The target was a DUF4183 domain-containing protein from Paenibacillus.

Target sequence: MVIPDITVTPTQNRYFYAPESDLDLTESAAIPAGLFTNDAGDPVTEFSGFGSDGFNNLYINGILQPGNLYLASPSQLFFPPQNSTIYAGTPIVLETIQLTANVVV

Starting minibinder sequence: MSEEELERDEREVIELVRLAAKYAIQIQRNSGEKAREAAKKLQKVLNEINRIAKKRGKPPFYFDESEYSSKDFLKEFILALRRFLRRFFS

Computed backbone of the complex, before any changes:
């Protein structure tokens, strides 16, 4: 007798960028996805792994950011106006995680 | 009841359980309106699962309402789905 089982599989993507000049967030800022590279070091055109089944984390200089300080979308990483500057050379890492449920028969 | 009807019910339950897990993930990973929307979809799926379970003379799916707000919600919900599958296919 075969009883079906359920699995939940994460799919992770990581995207890397370091600004060439200071990024002033006072009036907001947007960084297009096309400026990032993936784990293989390849340029990307869009971030993947978005949707209701997923979430993302943002690290600036290795420090995890509260989710209300940014908005990630497939086309860009957006920072609402805030009193902060991301200095040139600061590593920015966006991580997307999507969870997929499957039933195995 | 025919063998064809049984197979159809079994395939339908498998897909409904997959959808229930999908909407549970959405509840866990979202807040506000998106989480409420997912919860409405989950309830519809659970109603249909329970309609089929009753039709087949099997125990219904059950999940404690207090666990919906738990940080362990998704884990406990998946375990509840596994318990339902064991009972339905036994």
């Amino acid at each position: 007798m075969v009883i079906p089982d359920i699995t939940v599989t994460p799919t992770q993507n990581r995207y890397f960028y370091a600004p060439e000049s200071d990024l002033d967030l006072t009036e907001s800022a947007a960084i297009p996805a096309g400026l990032f590279t993936n784990d293989a070091g390849d340029p990307v055109t869009e971030f993947s792994g978005f949707g209701s089944d997923g979430f993302n984390n943002l690290y600036i200089n290795g420090i995890l950011q509260p989710g209300n300080l940014y908005l990630a979308s497939p086309s860009q990483l957006f920072f609402p106006p805030q009193n902060s500057t991301i200095y040139a050379g600061t590593p920015i890492v966006l991580e997307t995680i999507q969870l997929t449920a499957n039933v195995v028969v | 009841m025919s063998e064809e009807e049984l197979e159809r019910d079994e395939r339908e339950v498998i897909e409904l359980v997959r959808l229930a897990a999908k909407y549970a993930i959405q509840i866990q990973r979202n807040s506000g309106e998106k989480a409420r929307e997912a919860a409405k979809k989950l309830q519809k799926v659970l109603n249909e699962i329970n309609r089929i379970a009753k039709k087949r003379g099997k125990p219904p799916f059950y999940f404690d309402e207090s666990e919906y707000s738990s940080k362990d919600f998704l884990k406990e919900f998946i375990l509840a789905l596994r318990r339902f599958l064991r009972r339905f296919f036994s």

All structures and outcomes described here were predicted by computer, and none was tested by experiment.

## Design 1: I25L/F89L

In the starting binder, I25 on helix 1 lay against target V8, D53, L99 and A101, while F89 on helix 4 covered target I3 and P4. Changing both to leucine was computed to be unfavorable. The binder could no longer be placed reliably on the target. Both positions stayed hydrophobic, so side-chain shape probably mattered at one or both.

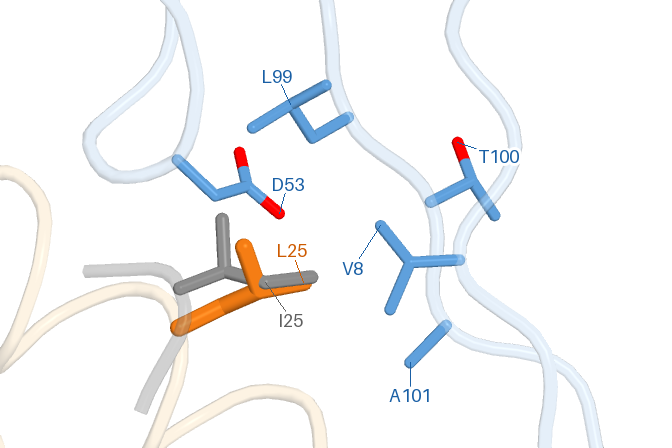
I25L is shown near target V8, D53, L99 and A101, with the old side chain gray, the new one orange and target residues blue. These views use one predicted model apiece and draw its polar contacts as dashes; the text follows the consensus of the predictions, so the two can differ.

## Design 2: K22M/L85R

Binder K22 only grazed target A101, whereas L85 rested on target P4 and I6. The swaps brought a large predicted loss, and no dependable binding arrangement emerged. A charged arginine facing nonpolar residues was a plausible cause, though K22M may have contributed.

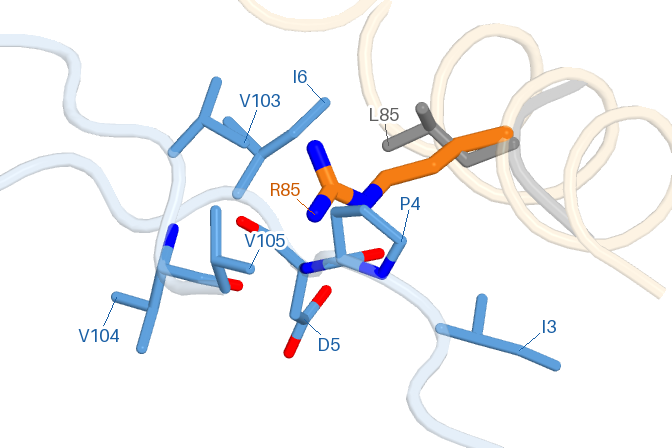
L85R is laid onto the earlier design's pose, near target P4, I6 and V103.

## Design 3: I78H/L81D

On binder helix 4, I78 touched target I6 and V8, and L81 also met I6. With histidine and aspartate there, the design was a far poorer predicted binder. Its placement was uncertain. Burying polar groups without partners is costly, which probably made this pair a bad match for the hydrophobic target strand.

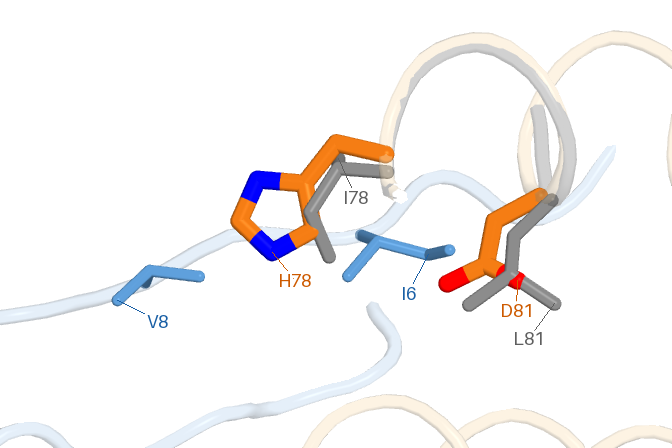
I78H/L81D is overlaid on the earlier design's pose, beside target I6 and V8.

## Design 4: A21M/R86A

Binder A21 scarcely reached target I6 and A101, and R86 leaned on target I3. The predicted effect of the swaps was neutral, so the start remained the running best. M21 reached both target neighbors, A86 still met I3, and binder V17 gained target V103. However, binder I25 and I78 lost target V8, so gains and losses may have canceled.

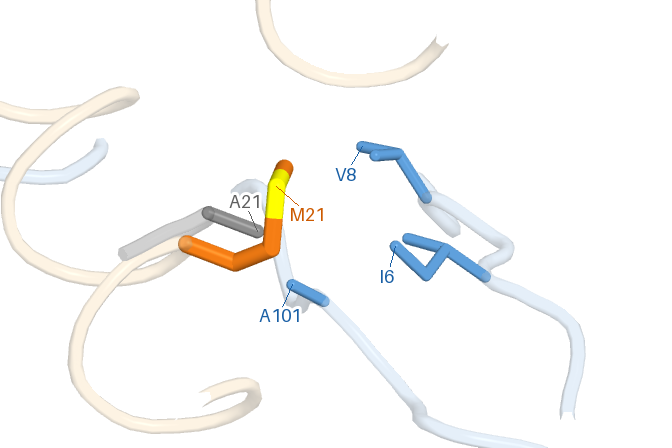
A21M is shown with target I6, V8 and A101.

## Design 5: I25L/Q26K

Binder I25 sat among target V8, D53, L99 and A101, and its neighbor Q26 touched target S52 and D53. The swaps produced a predicted loss, with no trustworthy model of the complex. Both designs containing I25L had now fared worse, suggesting a preference for isoleucine's branching, although neither isolated that swap.

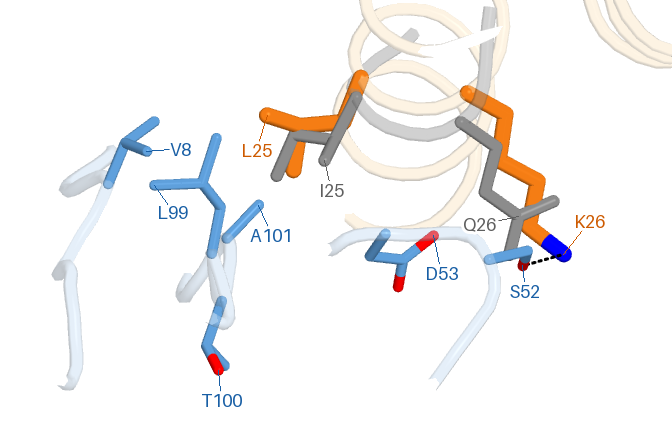
I25L/Q26K is shown with target V8, S52, D53, L99 and A101.

## Design 6: I14L/Q26R

On binder helix 1, I14 contacted target P4, V103 and V105, while Q26 lay against target loop residues S52 and D53. This pair of swaps was computed to be favorable and gave a new running best.

L14 kept P4 and V103 but released V105. R26 stayed against S52 and formed a salt bridge with D53, as did binder K22. Pairing positive charges with the target aspartate was a likely benefit, but the contribution of I14L could not be separated.

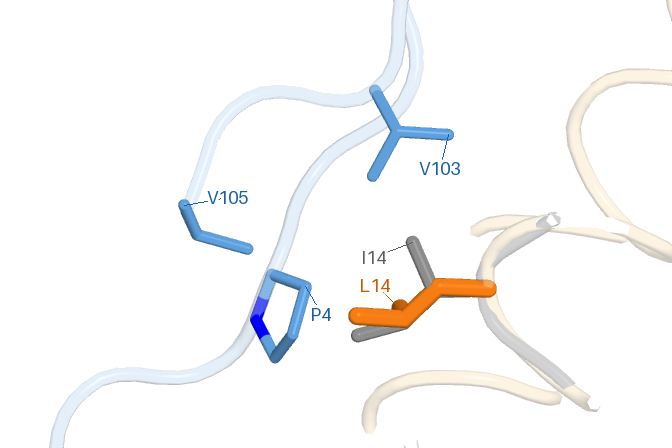
I14L is shown with target P4, V103 and V105.

## Design 7: V17K/L85P

In the running best, V17 touched target I6, and L85 touched target D5 and I6. The predicted effect of replacing them was strongly negative. No reliable complex was modelled. Either swap could have been responsible, since lysine brings charge to a nonpolar contact and proline tends to disrupt a helix.

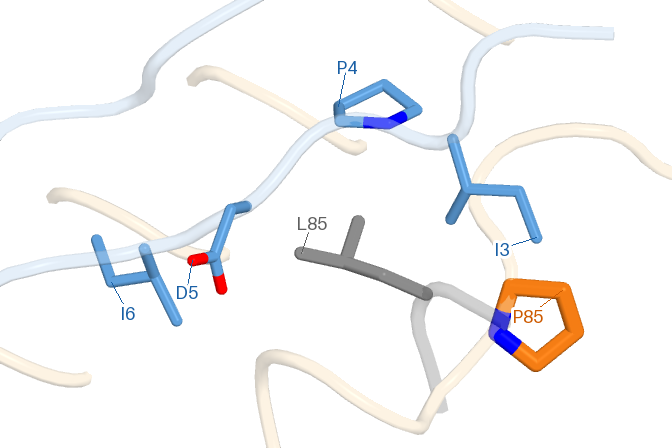
L85P is placed on the earlier design's pose, beside target I3, P4, D5 and I6.

## Design 8: R29N/I78L

Binder R29 stretched across target F55 and L99, and I78 sat on target I6 and V8. The swaps made a better predicted binder, and both were carried forward.

The shorter N29 settled against target G54, while L78 only brushed I6 and V8. Elsewhere, binder L81 gained target I6 and F89 gained target M1, while binder A21 lost I6 and L85 lost target D5. The helices may have seated better overall, but these contacts did not clearly explain the gain.

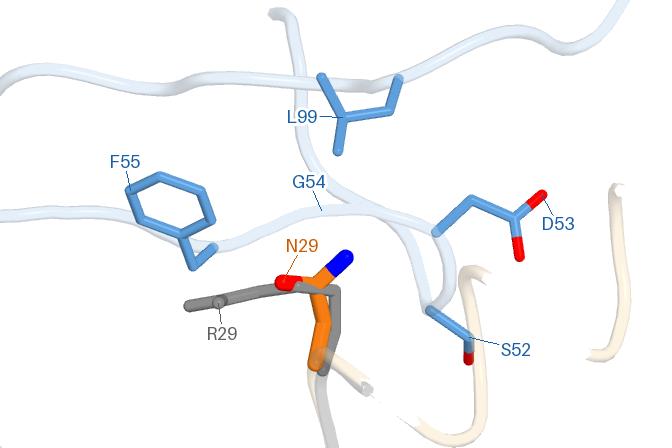
R29N is shown with target G54, F55 and L99.

## Design 9: K22R

Binder K22 lay against target D53 and formed a salt bridge with it. Substituting arginine was computed to be unfavorable. R22 retained the bridge but lost the close packing, although binder L78 and L85 regained target V8 and D5, respectively. Because the charge was unchanged, fit probably mattered at position 22.

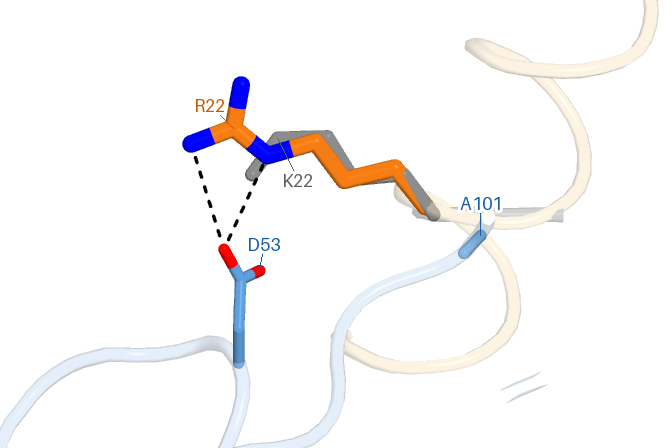
K22R is shown with target D53 and A101.

## Design 10: R82Y

R82 on binder helix 4 made a salt bridge with target D5 and a hydrogen bond to the backbone of target I6. Tyrosine in its place gave a predicted loss. Y82 made neither interaction and rested on target I3, while binder V17 picked up target V103. The added nonpolar contacts apparently could not replace arginine's polar hold on the strand.

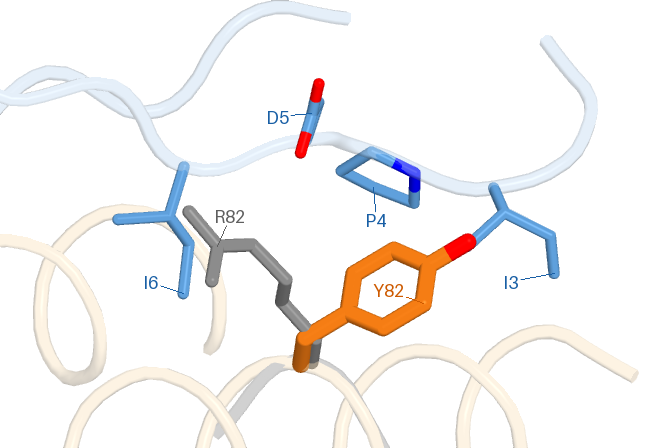
R82Y is shown with target I3, P4, D5 and I6.

## Design 11: A21V/L81F

Binder A21 was just within reach of target I6 and A101, and L81 pressed on I6. Enlarging both yielded a poorer predicted binder. V21 engaged I6 and A101, and binder L78 closed onto target I6 and V8. However, F81 had no consistent target contact, and binder L85 lost target P4. The added bulk may have disturbed the fit around I6.

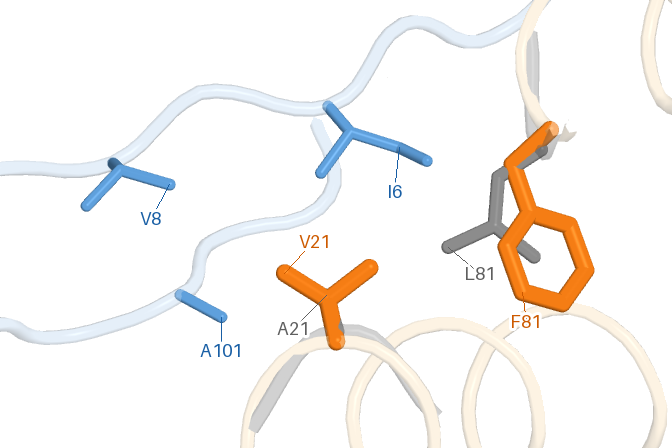
A21V/L81F is shown with target I6, V8 and A101.

## Design 12: L78Y/R86Q

Binder L78 skimmed target I6 and V8, while R86 contacted target I3. The predicted effect of these swaps was negative. Y78 made fuller contact with I6 and V8, and Q86 kept I3, so the contacts offered no clear reason for the loss.

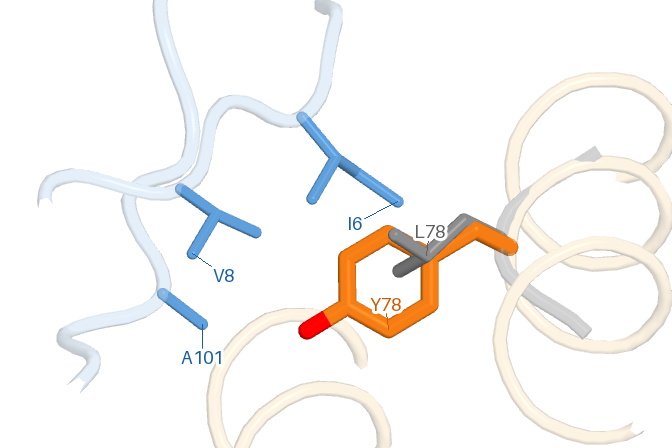
L78Y is shown with target I6, V8 and A101.

## Design 13: K22Q

Binder K22, still salt-bridged to target D53, was changed to glutamine. The result was a predicted gain, and this design became the running best.

Q22 lay against target D53 and A101, and hydrogen-bonded to D53 and to the backbone of target L99 and A101. Glutamine's amide can both donate and accept hydrogen bonds, whereas lysine and arginine side chains only donate. That versatility probably suited this site better than a positive charge, especially as binder R26 still paired with D53.

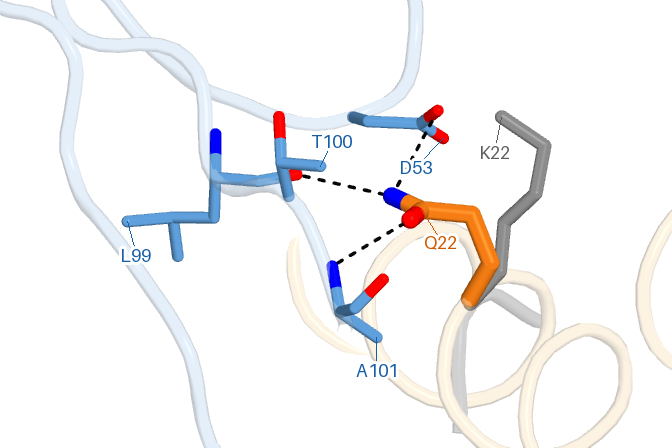
K22Q is shown with target D53, L99, T100 and A101.

## Design 14: K40N/K71R

Neither K40 on binder helix 2 nor K71 in a binder loop had lasting contact with the target. The swaps left predicted binding essentially unchanged and were not kept. The new residues also stayed off the interface, the likely reason they mattered little.

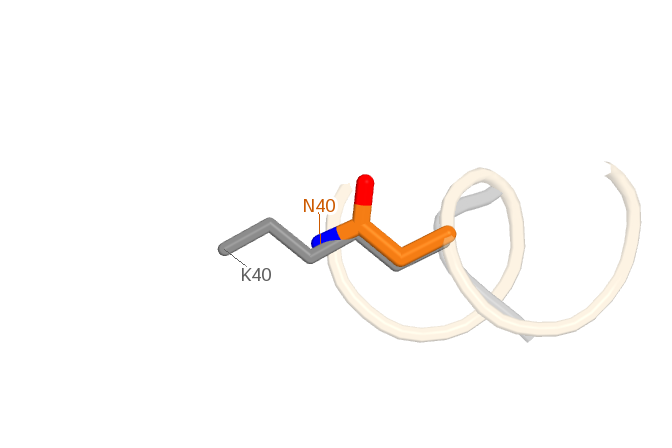
K40N is shown, with no target residue near enough to draw.

## Design 15: L81Y/S90T

Binder L81 rested on target I6, and the terminal S90 lightly touched target M1 and I3. The swaps were computed to be strongly unfavorable, and the binder's position became uncertain. Together with design 11, this suggested that aromatic rings fitted poorly at position 81, though each came with a second swap.

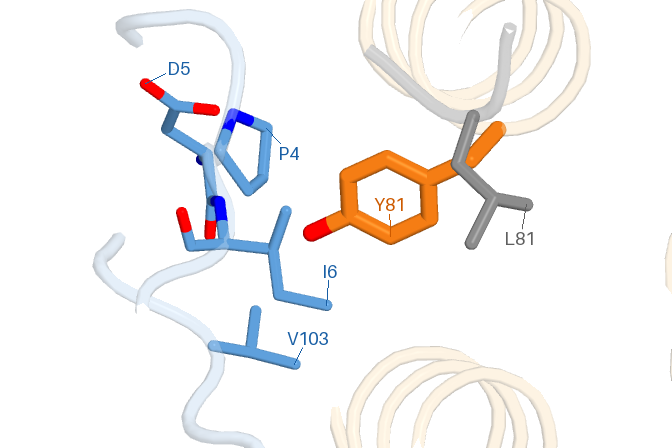
L81Y is shown with target P4, D5, I6 and V103.

## Design 16: I25V/R26L

Binder I25 spanned target V8, D53, L99 and A101, while R26 touched target S52 and was salt-bridged to D53. Replacing them caused a large predicted loss. V25 kept only L99, and L26 touched S52 and D53 without the bridge. Binder Q22 also lost D53, and L14 lost target V103. Reduced packing and the missing charge probably loosened the neighboring interactions as well.

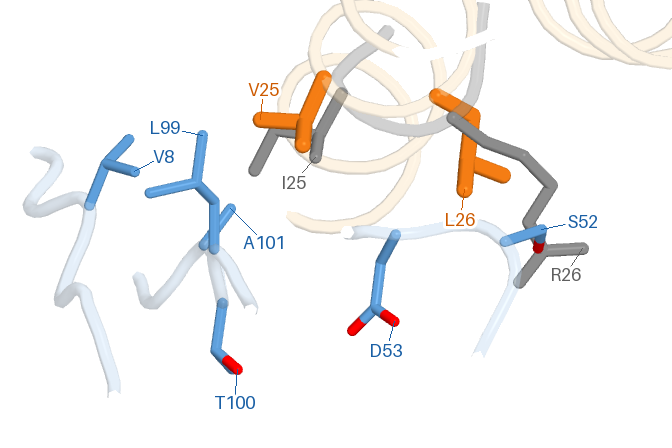
I25V/R26L is shown with target V8, S52, D53, L99 and A101.

## Design 17: Q43E

Q43 on binder helix 2 made no persistent target contact. Glutamate there was computed to be neutral in effect, and the running best stood. E43 did not engage the target either, so its charge was probably too distant to matter.

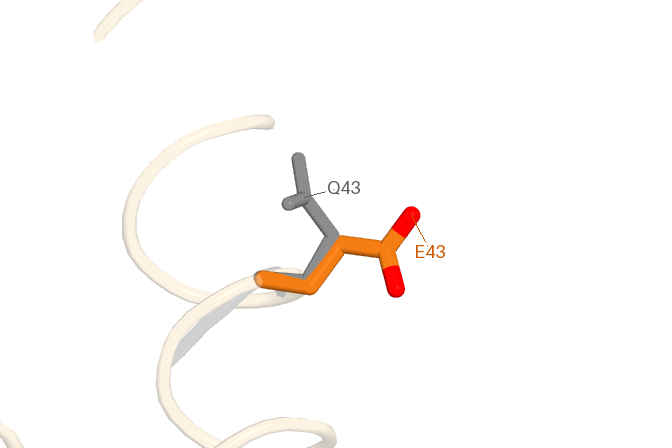
Q43E is shown, with no target residue close enough to appear.

## The overall best and what the target favored

Design 13 was the overall best, carrying I14L/K22Q/Q26R/R29N/I78L. It was a far better predicted binder than the start, and its interface was modelled with confidence.

Final sequence: MSEEELERDEREVLELVRLAAQYAIRIQNNSGEKAREAAKKLQKVLNEINRIAKKRGKPPFYFDESEYSSKDFLKEFLLALRRFLRRFFS

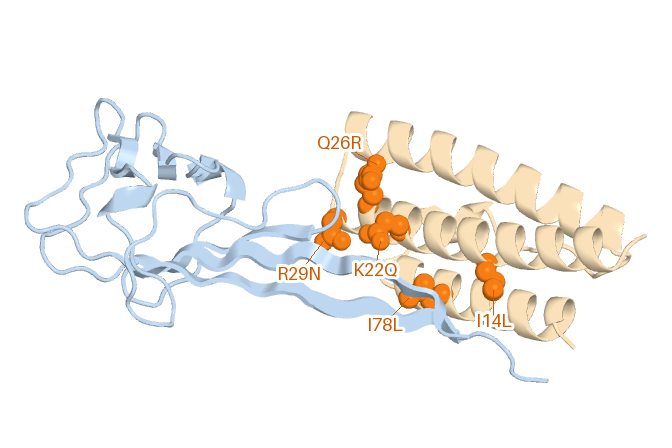
The whole final complex is shown with the target pale blue, the binder pale orange and side chains that differ from the start as orange spheres.

The predictions favored a closely fitted hydrophobic face on binder helices 1 and 4. Binder L14, V17, L81 and L85 covered target P4, I6 and V103, binder I25 fitted among target V8, L99 and A101, and binder F89 lay over target M1 and P4.

Around that face, they favored specific polar partners on the binder: glutamine at 22 for target D53 and the nearby strand backbone, arginine at 26 for D53, and arginine at 82 for target D5 and the I6 backbone. Binder N29 and N30 met the target at G54 and the S52 backbone. Of these preferences, only those at 22 and 82 were isolated by single swaps.

The predictions disfavored arginine at binder position 22 and tyrosine at 82. On the less certain evidence of paired swaps, they also argued against charge or proline within the hydrophobic face, aromatic rings at 78 or 81, and leucine or valine at 25. Swaps away from the interface offered no predicted benefit.